The target is the Cupin 2 conserved barrel domain-containing protein from Candidatus Uhrbacteria.

Target sequence: MSTSIPQLQDAERLDLGGYTVYIVSATHARSEGYVELPPGKEMQRHHRSVEERLKQIEGDSVVTVFGNDGEPVVHELPRGAELNIPAVTEHIHANPYGKPSLTHWRFEGDIIDTLEEQRMLAKRLEEERST

Starting antibody Fv, heavy and light variable domains: VH: QVQLTESGPGLVAPSQSLSITCTVSGFSLSGHLIHWVRQPPGKGLEWLVVILSLGITMYNSALKSRLSISKDNSKSQVFLKMNSLQTDDTAMYYCARGGSMTYWGQGTTLTVSS VL: DIELTQSPATLSVTPGDSVSLSCRASQSVENFLHWYQQKSHESPRLLIKYDNILESGIPSRFSGSGSGTDFTLSINSVETEDFGMYFCQQTQYLSLTFGGGTKLEIK

Predicted starting complex, target first:
């Protein structure tokens, strides 16, 4: 992998209520982008329909993975660390540290529904701020 | 194989409530969003509601007071309820998956008649 | 709500003709504009997503163009299976909305 940080300027930006997703490219065959987690921010527990490949770019983060037995496995992601999260595997991506976290994400498969869902949520949150 | 199948009561009297079910297969509801869309006979399409993978819902503003949506991920089912039915709620009701509605069910007909 | 106006309401053509169907939005929807085909007694079928991206399995004679408020679905060399209704849809704003449709029929 090598994703240029300069491409972040032109990426589609989604403000998801306390964290930011950047979409660099998205097709039914593969998608990639970044997630920016401010200090103390934790994403909601979720899973993806396709294996997710992470690389920590700036700052640090933590991913807690829940196996079939429900036992959590904690993965610390210091800068440069990589993690693959299997399809349909519940996890929580969090930044429990004092500096912003930037993590590259990549899918070799179709997650267009997930990205469209995030677009809808971002639009709803934007509309709520305007009222 | 992605499939969506709607089922419902067919015929309902005015003022009663509609309850229809979208049963899915070939994917998990916990990872995908589902819309409901209706089409009155001989007319165009009207979006009703979406439920997101984690349960967030967004409704057509004109119908919001009469609609509710829920799902049961373990049963692979999405439920639409509409209250205070009138004859102009007569339509084909579809469920569809995806932000650009890539997959559609075959629809279920609702007739509201006394 | 965003109003989508499709024109013409009906388009009568002979197989082999090339046609263009118009969809105009009441305000910019950027590229969040999609096209569906619906044949008699069938569910809608997604043809084009995000203005100009052809859905998998859709013949290359279909194409989309435009942006913002003015969009076009083009069918190069209409085939007999193409007759039916065509709807545009926007997903930029809630509530999501469809156009009123264009009927493509045999002349």
């Amino acid at each position: 992998m090598s994703t240029s940080i300069p491409q972040l300027q032109d990426a589609e930006r989604l403000d998801l209520g306390g964290y930011t997703v950047y979409i660099v490219s998205a097709t039914h065959a593969r998608s990639e982008g970044y997630v920016e987690l401010p200090p103390g921010k934790e994403m909601q527990r979720h899973h993806r329909s396709v294996e997710e490949r992470l690389k920590q770019i700036e700052g640090d983060s933590v991913v807690t993975v829940f196996g079939n037995d429900g036992e959590p496995v904690v993965h610390e992601l210091p800068r440069g660390a990589e993690l693959n999260i299997p399809a349909v595997t519940e996890h929580i991506h969090a930044n429990p540290y004092g500096k912003p976290s930037l993590t590259h994400w990549r899918f070799e498969g179709d997650i267009i529904d997930t990205l469209e869902e995030q677009r809808m949520l971002a639009k709803r949150l934007e509309e709520e701020r305007s009222t | 194989q992605v499939q969506l199948t709607e089922s419902g009561p067919g015929l309902v009297a005015p003022s009663q409530s509609l309850s229809i079910t979208c049963t899915v297969s070939g994917f998990s509801l916990s990872g995908h969003l589902i819309h409901w869309v209706r089409q009155p006979p001989g007319k165009g399409l009207e979006w009703l509601v979406v439920i997101l993978s984690l349960g967030i819902t967004m409704y057509n503003s004109a119908l919001k007071s009469r609609l509710s949506i829920s799902k049961d991920n373990s049963k692979s089912q999405v439920f639409l309820k509409m209250n205070s039915l009138q004859t102009d709620d007569t339509a084909m009701y579809y469920c569809a998956r995806g932000g650009s509605m890539t997959y559609w069910g075959q629809g279920t007909t609702l007739t509201v008649s006394s | 709500d965003i109003e989508l106006t499709q024109s013409p309401a009906t388009l009568s053509v002979t197989p082999g003709d090339s046609v263009s169907l118009s969809c105009r939005a009441s305000q910019s929807v950027e590229n969040f504009l999609h096209w569906y085909q619906q044949k008699s007694h069938e569910s809608p079928r997604l043809l084009i997503k995000y203005d100009n991206i052809l859905e998998s399995g859709i013949p290359s004679r279909f194409s989309g163009s435009g942006s913002g408020t003015d969009f076009t679905l083009s069918i190069n060399s209409v085939e007999t299976e193409d007759f039916g209704m065509y709807f545009c849809q926007q997903t930029q704003y809630l509530s999501l909305t469809f156009g009123g449709g264009t009927k493509l029929e045999i002349k």

Everything said here about structure and binding is computed, resting on how a model scores the interface, and none of it has been measured at the bench.

## Round 1: heavy H32K, L52K and G98H

Residues are counted sequentially along each chain. Three heavy-chain mutations arrive together. In CDR-H1, H32K replaces a histidine that hydrogen-bonds to and packs against the target's Asp113. In CDR-H2, L52K replaces a leucine resting on the target's Glu117. In CDR-H3, G98H puts a side chain on a glycine that only grazes Asp113.

The modelled interface deteriorates badly, and the starting design remains the running best. The model finds no placement it trusts, so there are no new contacts to read. On charge alone, lysines near Asp113 and Glu117 look reasonable. One possible reason for the failure is that Lys52 gives up a greasy side chain, but the three mutations cannot be separated.

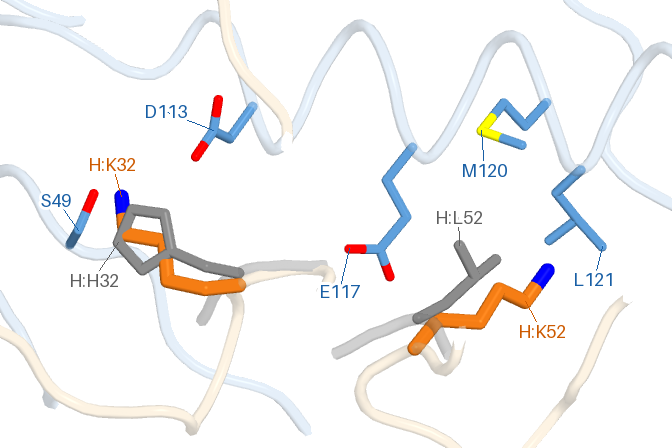
Heavy L52K and H32K laid onto the earlier design's pose, with the old side chains in gray, the new ones in orange and target residues Ser49, Asp113, Glu117, Met120 and Leu121 in blue. The close-ups each come from a single predicted structure, whose polar contacts are dashed; the text follows the consensus of the predictions, so the two can differ.

## Round 2: heavy G31N and M58I

G31N gives a side chain to a CDR-H1 glycine that has only glancing contact with the target's His47 and Thr114. M58I, in CDR-H2, exchanges one hydrophobic residue for another where Met58 packs on the target's Met120 and Arg124.

Predicted binding is stronger, and both mutations are carried forward. Heavy Asn31 now hydrogen-bonds to His47 and packs against Ser49, while Ile58 keeps both of Met58's contacts. The likely gain is the polar side chain at 31, which offers hydrogen-bonding groups that glycine lacks, though the round does not test either mutation alone.

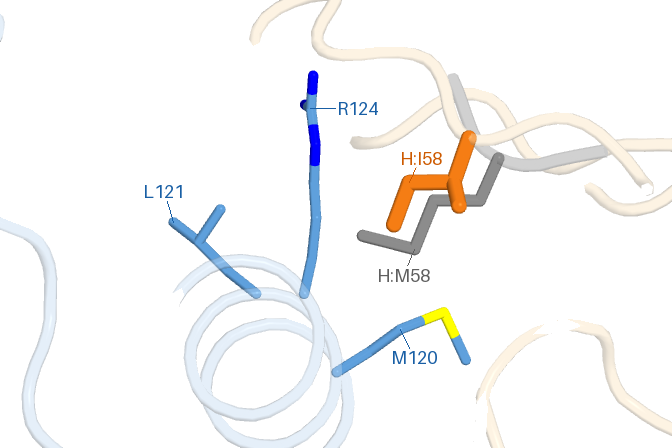
Heavy M58I, shown with target residues Met120, Leu121 and Arg124.

## Round 3: heavy L52F and S53T

Both mutations sit in CDR-H2, over the target's Glu117. Leu52 packs on that glutamate, and Ser53 hydrogen-bonds to it through both backbone and side chain. L52F brings in a larger, aromatic side chain; S53T keeps the hydroxyl and adds a methyl group.

By the score, the pair is far inferior to the running best, which stands unchanged. The predicted complex loses its definition, leaving no contacts to compare. Threonine is a mild change, so the added bulk of Phe52 is the more natural suspect, but that is a guess about two mutations made at once.

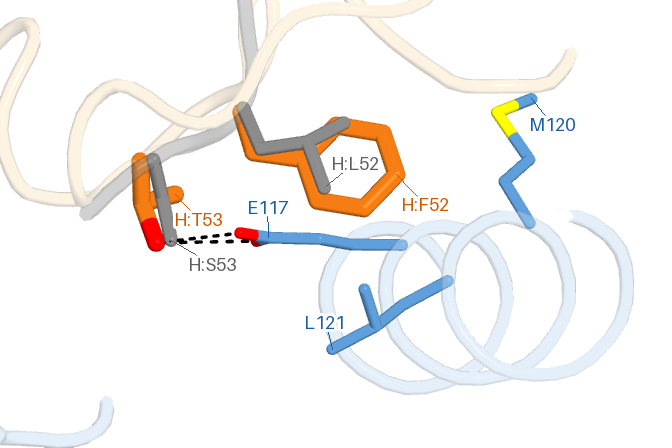
Heavy L52F and S53T, shown with target residues Glu117, Met120 and Leu121.

## Round 4: heavy L33R and light T91D

L33R replaces a CDR-H1 leucine that packs on the target's Glu117. T91D, in CDR-L3, replaces a threonine that lightly brushes the target's Lys123. Each mutation places a charge close to its opposite.

Predicted affinity falls steeply, and neither mutation is kept. No dependable pose emerges, so whether the intended-looking charge pairs could form is unknown. A plausible reading is that opposite charges nearby do not make up for what is lost, perhaps the hydrophobic side chain at heavy 33.

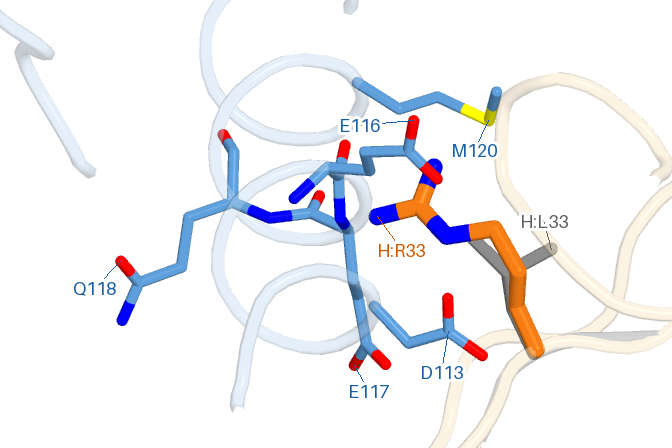
Heavy L33R laid onto the earlier design's pose, with target residues Asp113, Glu116, Glu117, Gln118 and Met120.

## Round 5: heavy L52F and S53T, light L94F

The two CDR-H2 mutations from round 3 return, joined by L94F in CDR-L3. Light Leu94 packs on the target's Arg124 and forms a backbone hydrogen bond to Glu127. Heavy Leu52 and Ser53 still make the Glu117 contacts described earlier.

This time the modelled interface improves, and all three mutations join the running best. Heavy Phe52 reaches Glu117, Met120 and Leu121; Thr53 keeps both hydrogen bonds to Glu117 and also packs on it. Light Phe94 covers Met120 as well as Arg124 and retains its backbone bond to Glu127. Elsewhere, light Glu30 and Lys49 gain salt bridges to Lys123 and Glu116, while heavy Val50 and Ile58 lose their packing on Met120 and light Tyr50 its hydrogen bond to Glu116.

The comparison with round 3 is informative: with the heavy pair in place, adding L94F turns a large predicted loss into a gain. Presumably the bigger aromatic ring supplies hydrophobic contact that the heavy pair needs around Met120.

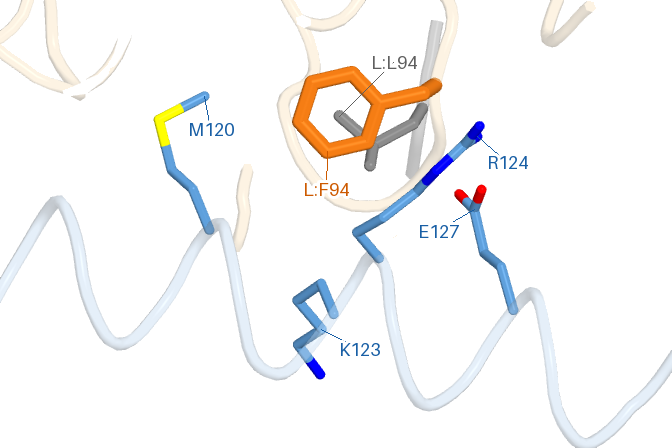
Light L94F, shown with target residues Met120, Lys123, Arg124 and Glu127.

## Round 6: heavy L33I and light F94I

L33I is a subtle swap between isomers at the CDR-H1 position that packs on Glu117. F94I removes the aromatic ring that light Phe94 lays on Met120 and Arg124.

Predicted binding is much weaker, so Leu33 and Phe94 both stay. The model gives no reliable arrangement for the variant. Isoleucine is hydrophobic too, so polarity cannot be the explanation; the smaller, non-aromatic side chain at light 94 may be, although L33I could also contribute.

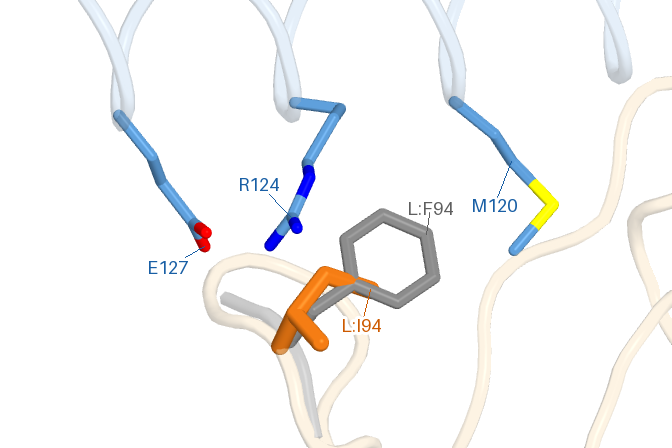
Light F94I laid onto the earlier design's pose, with target residues Met120, Arg124 and Glu127.

## Round 7: heavy T53Y and G98K, light F94H

T53Y puts a bulky aromatic ring where Thr53 hydrogen-bonds to and packs on Glu117. G98K adds a long, charged side chain to the CDR-H3 glycine, which skims Asp113 and Glu116. F94H keeps a ring at light 94 but makes it smaller and more polar.

The drop in predicted affinity is again large, and the running best holds. The pose is too uncertain to interpret. Any of the three could be at fault; a more polar ring against Met120 is one candidate.

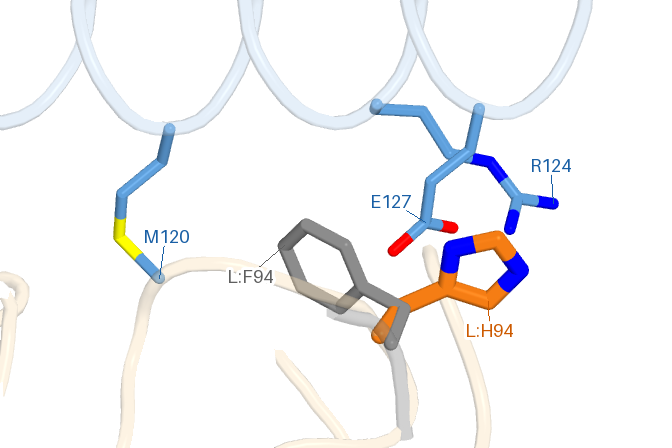
Light F94H laid onto the earlier design's pose, with target residues Met120, Arg124 and Glu127.

## Round 8: light E30K and F32D

Both mutations are in CDR-L1, facing the target's Lys123. Glu30 forms a salt bridge with that lysine, and Phe32 packs on it. E30K reverses the charge at one position, while F32D introduces a negative charge at the other.

The new version is superior by the score, and both mutations are carried forward. Light Asp32 packs on Lys123 and takes over the salt bridge; Lys30 makes no lasting contact with the target, and light Gln92 gives up its hydrogen bond to Lys123. Asp32 suits a lysine by simple charge attraction, which probably helps, but the pair was only tried together.

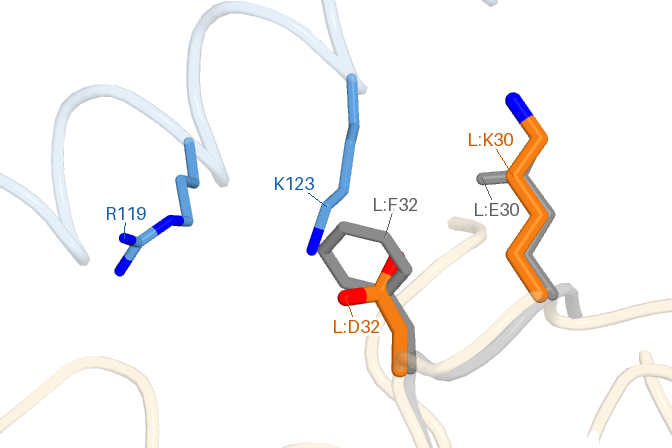
Light F32D and E30K, shown with target residues Arg119 and Lys123.

## Round 9: heavy L33K and light Q92E

L33K tries another basic residue at the CDR-H1 leucine packed on Glu117. Q92E gives a negative charge to a CDR-L3 glutamine that now has only slight contact with Lys123.

The modelled interface deteriorates sharply, and both mutations are dropped. With no trustworthy pose, the contacts cannot say why. As in round 4, charges that look complementary on paper do not rescue the prediction, which hints that a greasy side chain matters at heavy 33.

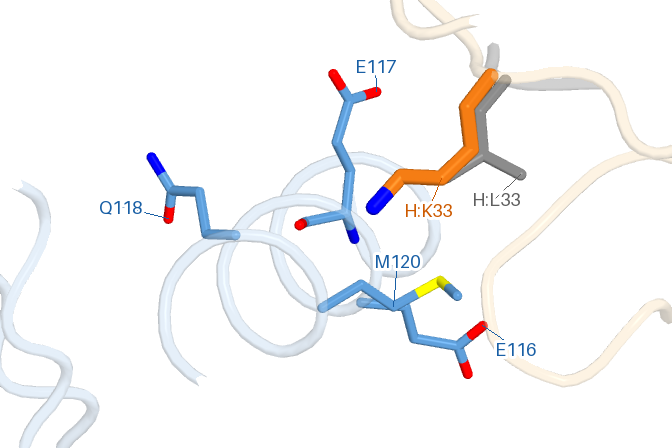
Heavy L33K laid onto the earlier design's pose, with target residues Glu116, Glu117, Gln118 and Met120.

## Round 10: heavy F52V and L54F

F52V shrinks the CDR-H2 ring that packs on Glu117, Met120 and Leu121. Two residues along, L54F enlarges a leucine lying against the target's Gln44 and His46.

Predicted affinity falls by a wide margin, leaving the running best as it was. The model cannot settle the complex. Valine offers much less surface than phenylalanine to Met120 and Leu121, a likely cost, though the extra bulk at 54 may be just as much to blame.

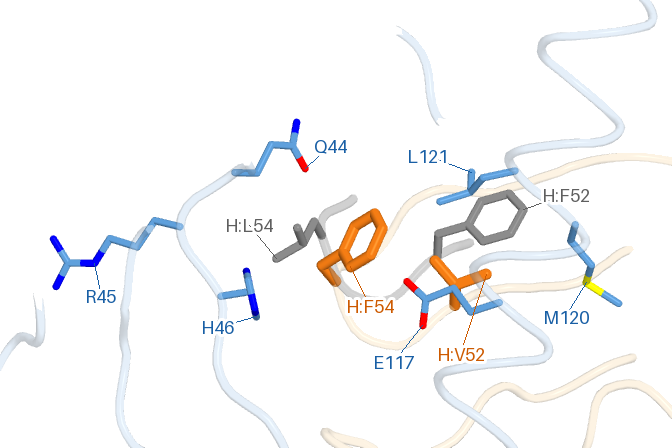
Heavy L54F and F52V, shown with target residues Gln44, Arg45, His46, Glu117, Met120 and Leu121.

## Round 11: heavy R97S and S100K

These CDR-H3 mutations move a positive charge along the loop. Arg97 holds a salt bridge to Asp113, and Ser100 hydrogen-bonds to Glu116 through both backbone and side chain.

Predicted binding is weaker, though not drastically so, and the running best is retained. Heavy Ser97 has no firm contact, while Lys100 packs on Glu116 and forms a salt bridge with it. Light Tyr50 recovers a hydrogen bond to Glu116, but light Lys49 loses its salt bridge there, and heavy Ser30 and Gly99 lose hydrogen bonds to His47 and Glu116. The new charge pair seems not to repay the loss of the one at Asp113.

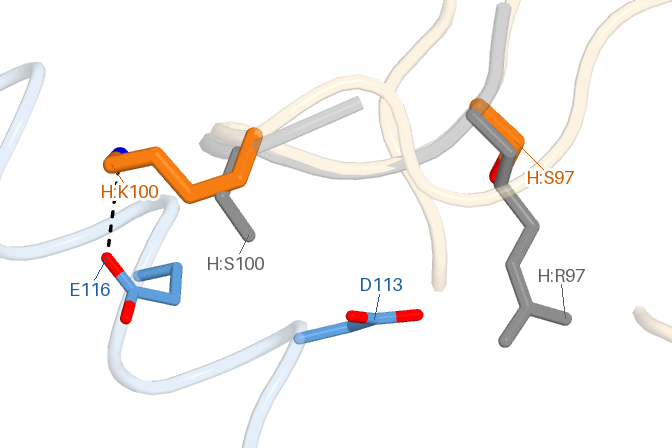
Heavy S100K and R97S, shown with target residues Asp113 and Glu116.

## Round 12: heavy G98E and light L96R

G98E brings a negative charge to the CDR-H3 glycine skirting Asp113 and Glu116. L96R, in CDR-L3, replaces a leucine that packs on Met120.

The variant is far inferior by the score, and neither mutation is adopted. Its placement is left unresolved. Both changes look unfavorable chemically: Glu98 would face two like charges, and Arg96 would swap a hydrophobic partner of Met120 for a charged one. Their shares cannot be divided.

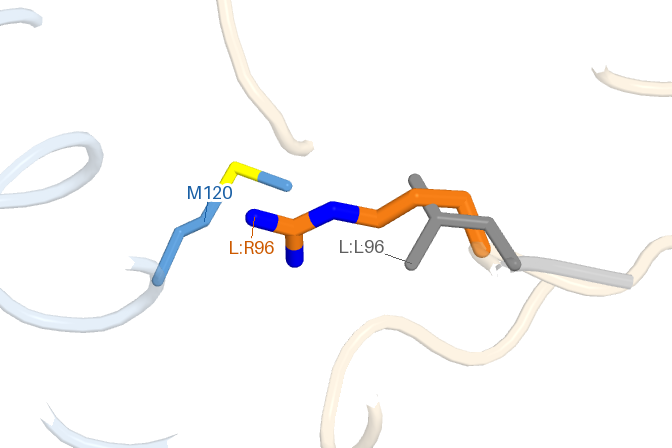
Light L96R laid onto the earlier design's pose, with target residue Met120.

## Round 13: heavy I56V and G99Y

I56V trims a CDR-H2 side chain that packs on Leu121. G99Y adds a large aromatic side chain to a CDR-H3 glycine whose backbone hydrogen-bonds to Glu116.

The modelled interface is worse, by a moderate step, and the running best survives. Heavy Tyr99 is hardly idle: it packs on Glu116 and Met120 and hydrogen-bonds to Lys123, and light Tyr50 regains its bond to Glu116. Yet Val56 loses steady contact, heavy His35 leaves Met120, and Ser100 loses both hydrogen bonds to Glu116. The bulk of Tyr99 probably displaces neighboring contacts worth more than those it makes.

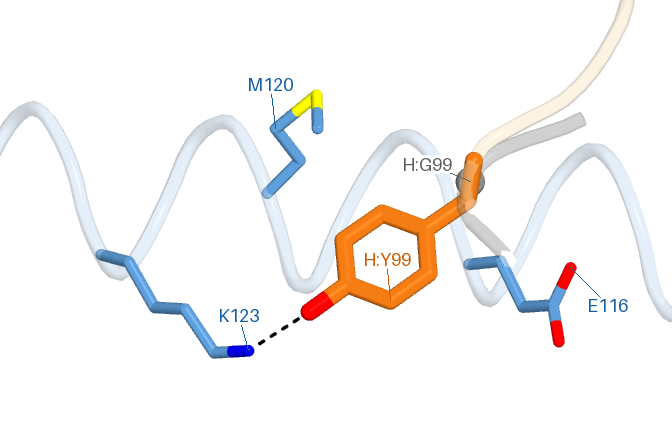
Heavy G99Y, shown with target residues Glu116, Met120 and Lys123.

## Round 14: heavy R97S and light F94I

Two mutations seen before, each then with a different partner, now come together. Arg97 supplies the salt bridge to Asp113; light Phe94 packs on Met120 and Arg124 and bonds to Glu127 through its backbone.

Predicted affinity drops heavily, and the running best is unchanged. Here the contacts can be read: Ser97 touches nothing steadily, and Ile94 keeps only the backbone bond to Glu127. Light Thr91 gains a backbone hydrogen bond to Lys123, but light Lys49 loses its salt bridge to Glu116 and Tyr50 its packing there. Losing a charge pair and an aromatic contact at once plausibly accounts for the result.

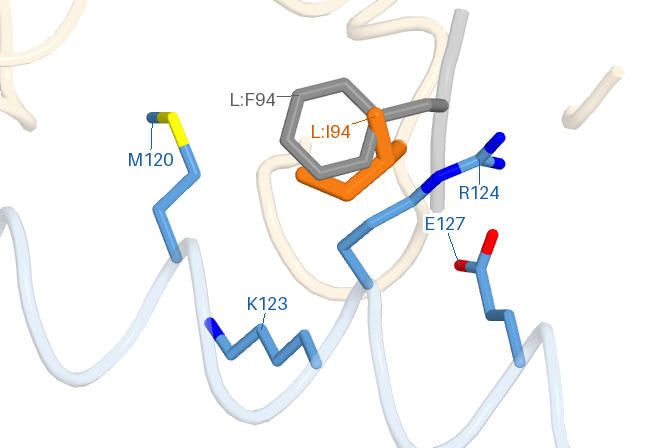
Light F94I, shown with target residues Met120, Lys123, Arg124 and Glu127.

## What this target wants from a binder

The overall best is the design from round 8, predicted to be far superior to the start. It carries heavy G31N, L52F, S53T and M58I, and light E30K, F32D and L94F.

Final sequence: VH: QVQLTESGPGLVAPSQSLSITCTVSGFSLSNHLIHWVRQPPGKGLEWLVVIFTLGITIYNSALKSRLSISKDNSKSQVFLKMNSLQTDDTAMYYCARGGSMTYWGQGTTLTVSS VL: DIELTQSPATLSVTPGDSVSLSCRASQSVKNDLHWYQQKSHESPRLLIKYDNILESGIPSRFSGSGSGTDFTLSINSVETEDFGMYFCQQTQYFSLTFGGGTKLEIK

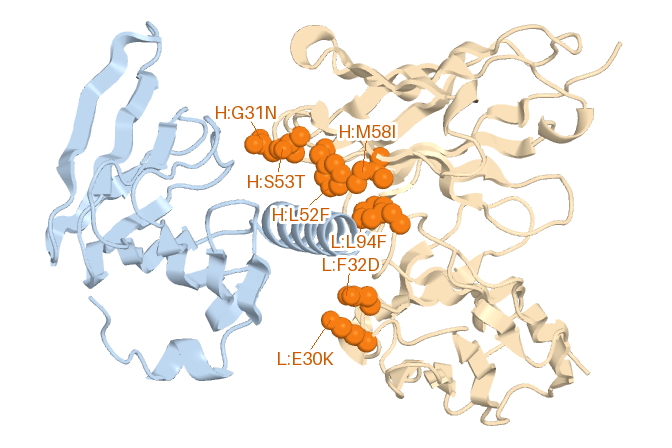
The whole final complex, with the target in pale blue, the binder in pale orange and the side chains that differ from the start as orange spheres.

The target offers a hydrophobic patch, Met120 and Leu121, set among charged residues. For the patch, the predictions favor aromatic bulk at heavy 52 and light 94, working together. The heavy pair L52F and S53T fails without Phe94, and isoleucine or histidine at light 94 fares much worse each time, always alongside another mutation. Leucine at light 96 and isoleucine at heavy 56 also fit this patch, though their replacements were never tested alone.

Around it, the predictions favor matched charges: heavy Arg97 for Asp113, light Asp32 for Lys123 and light Lys49 for Glu116. Both variants lacking Arg97 score worse. Small polar residues serve at heavy 31, 53 and 100, where they hydrogen-bond to His47, Glu117 and Glu116.

Heavy 33 is best left as leucine; arginine, lysine and isoleucine all coincide with large predicted losses, though never alone. The same caution covers side chains at heavy Gly98, where histidine, lysine and glutamate all appear in failed combinations, and bulk at Gly99. Above all, an opposite charge nearby is not enough reason to replace a residue that already packs well.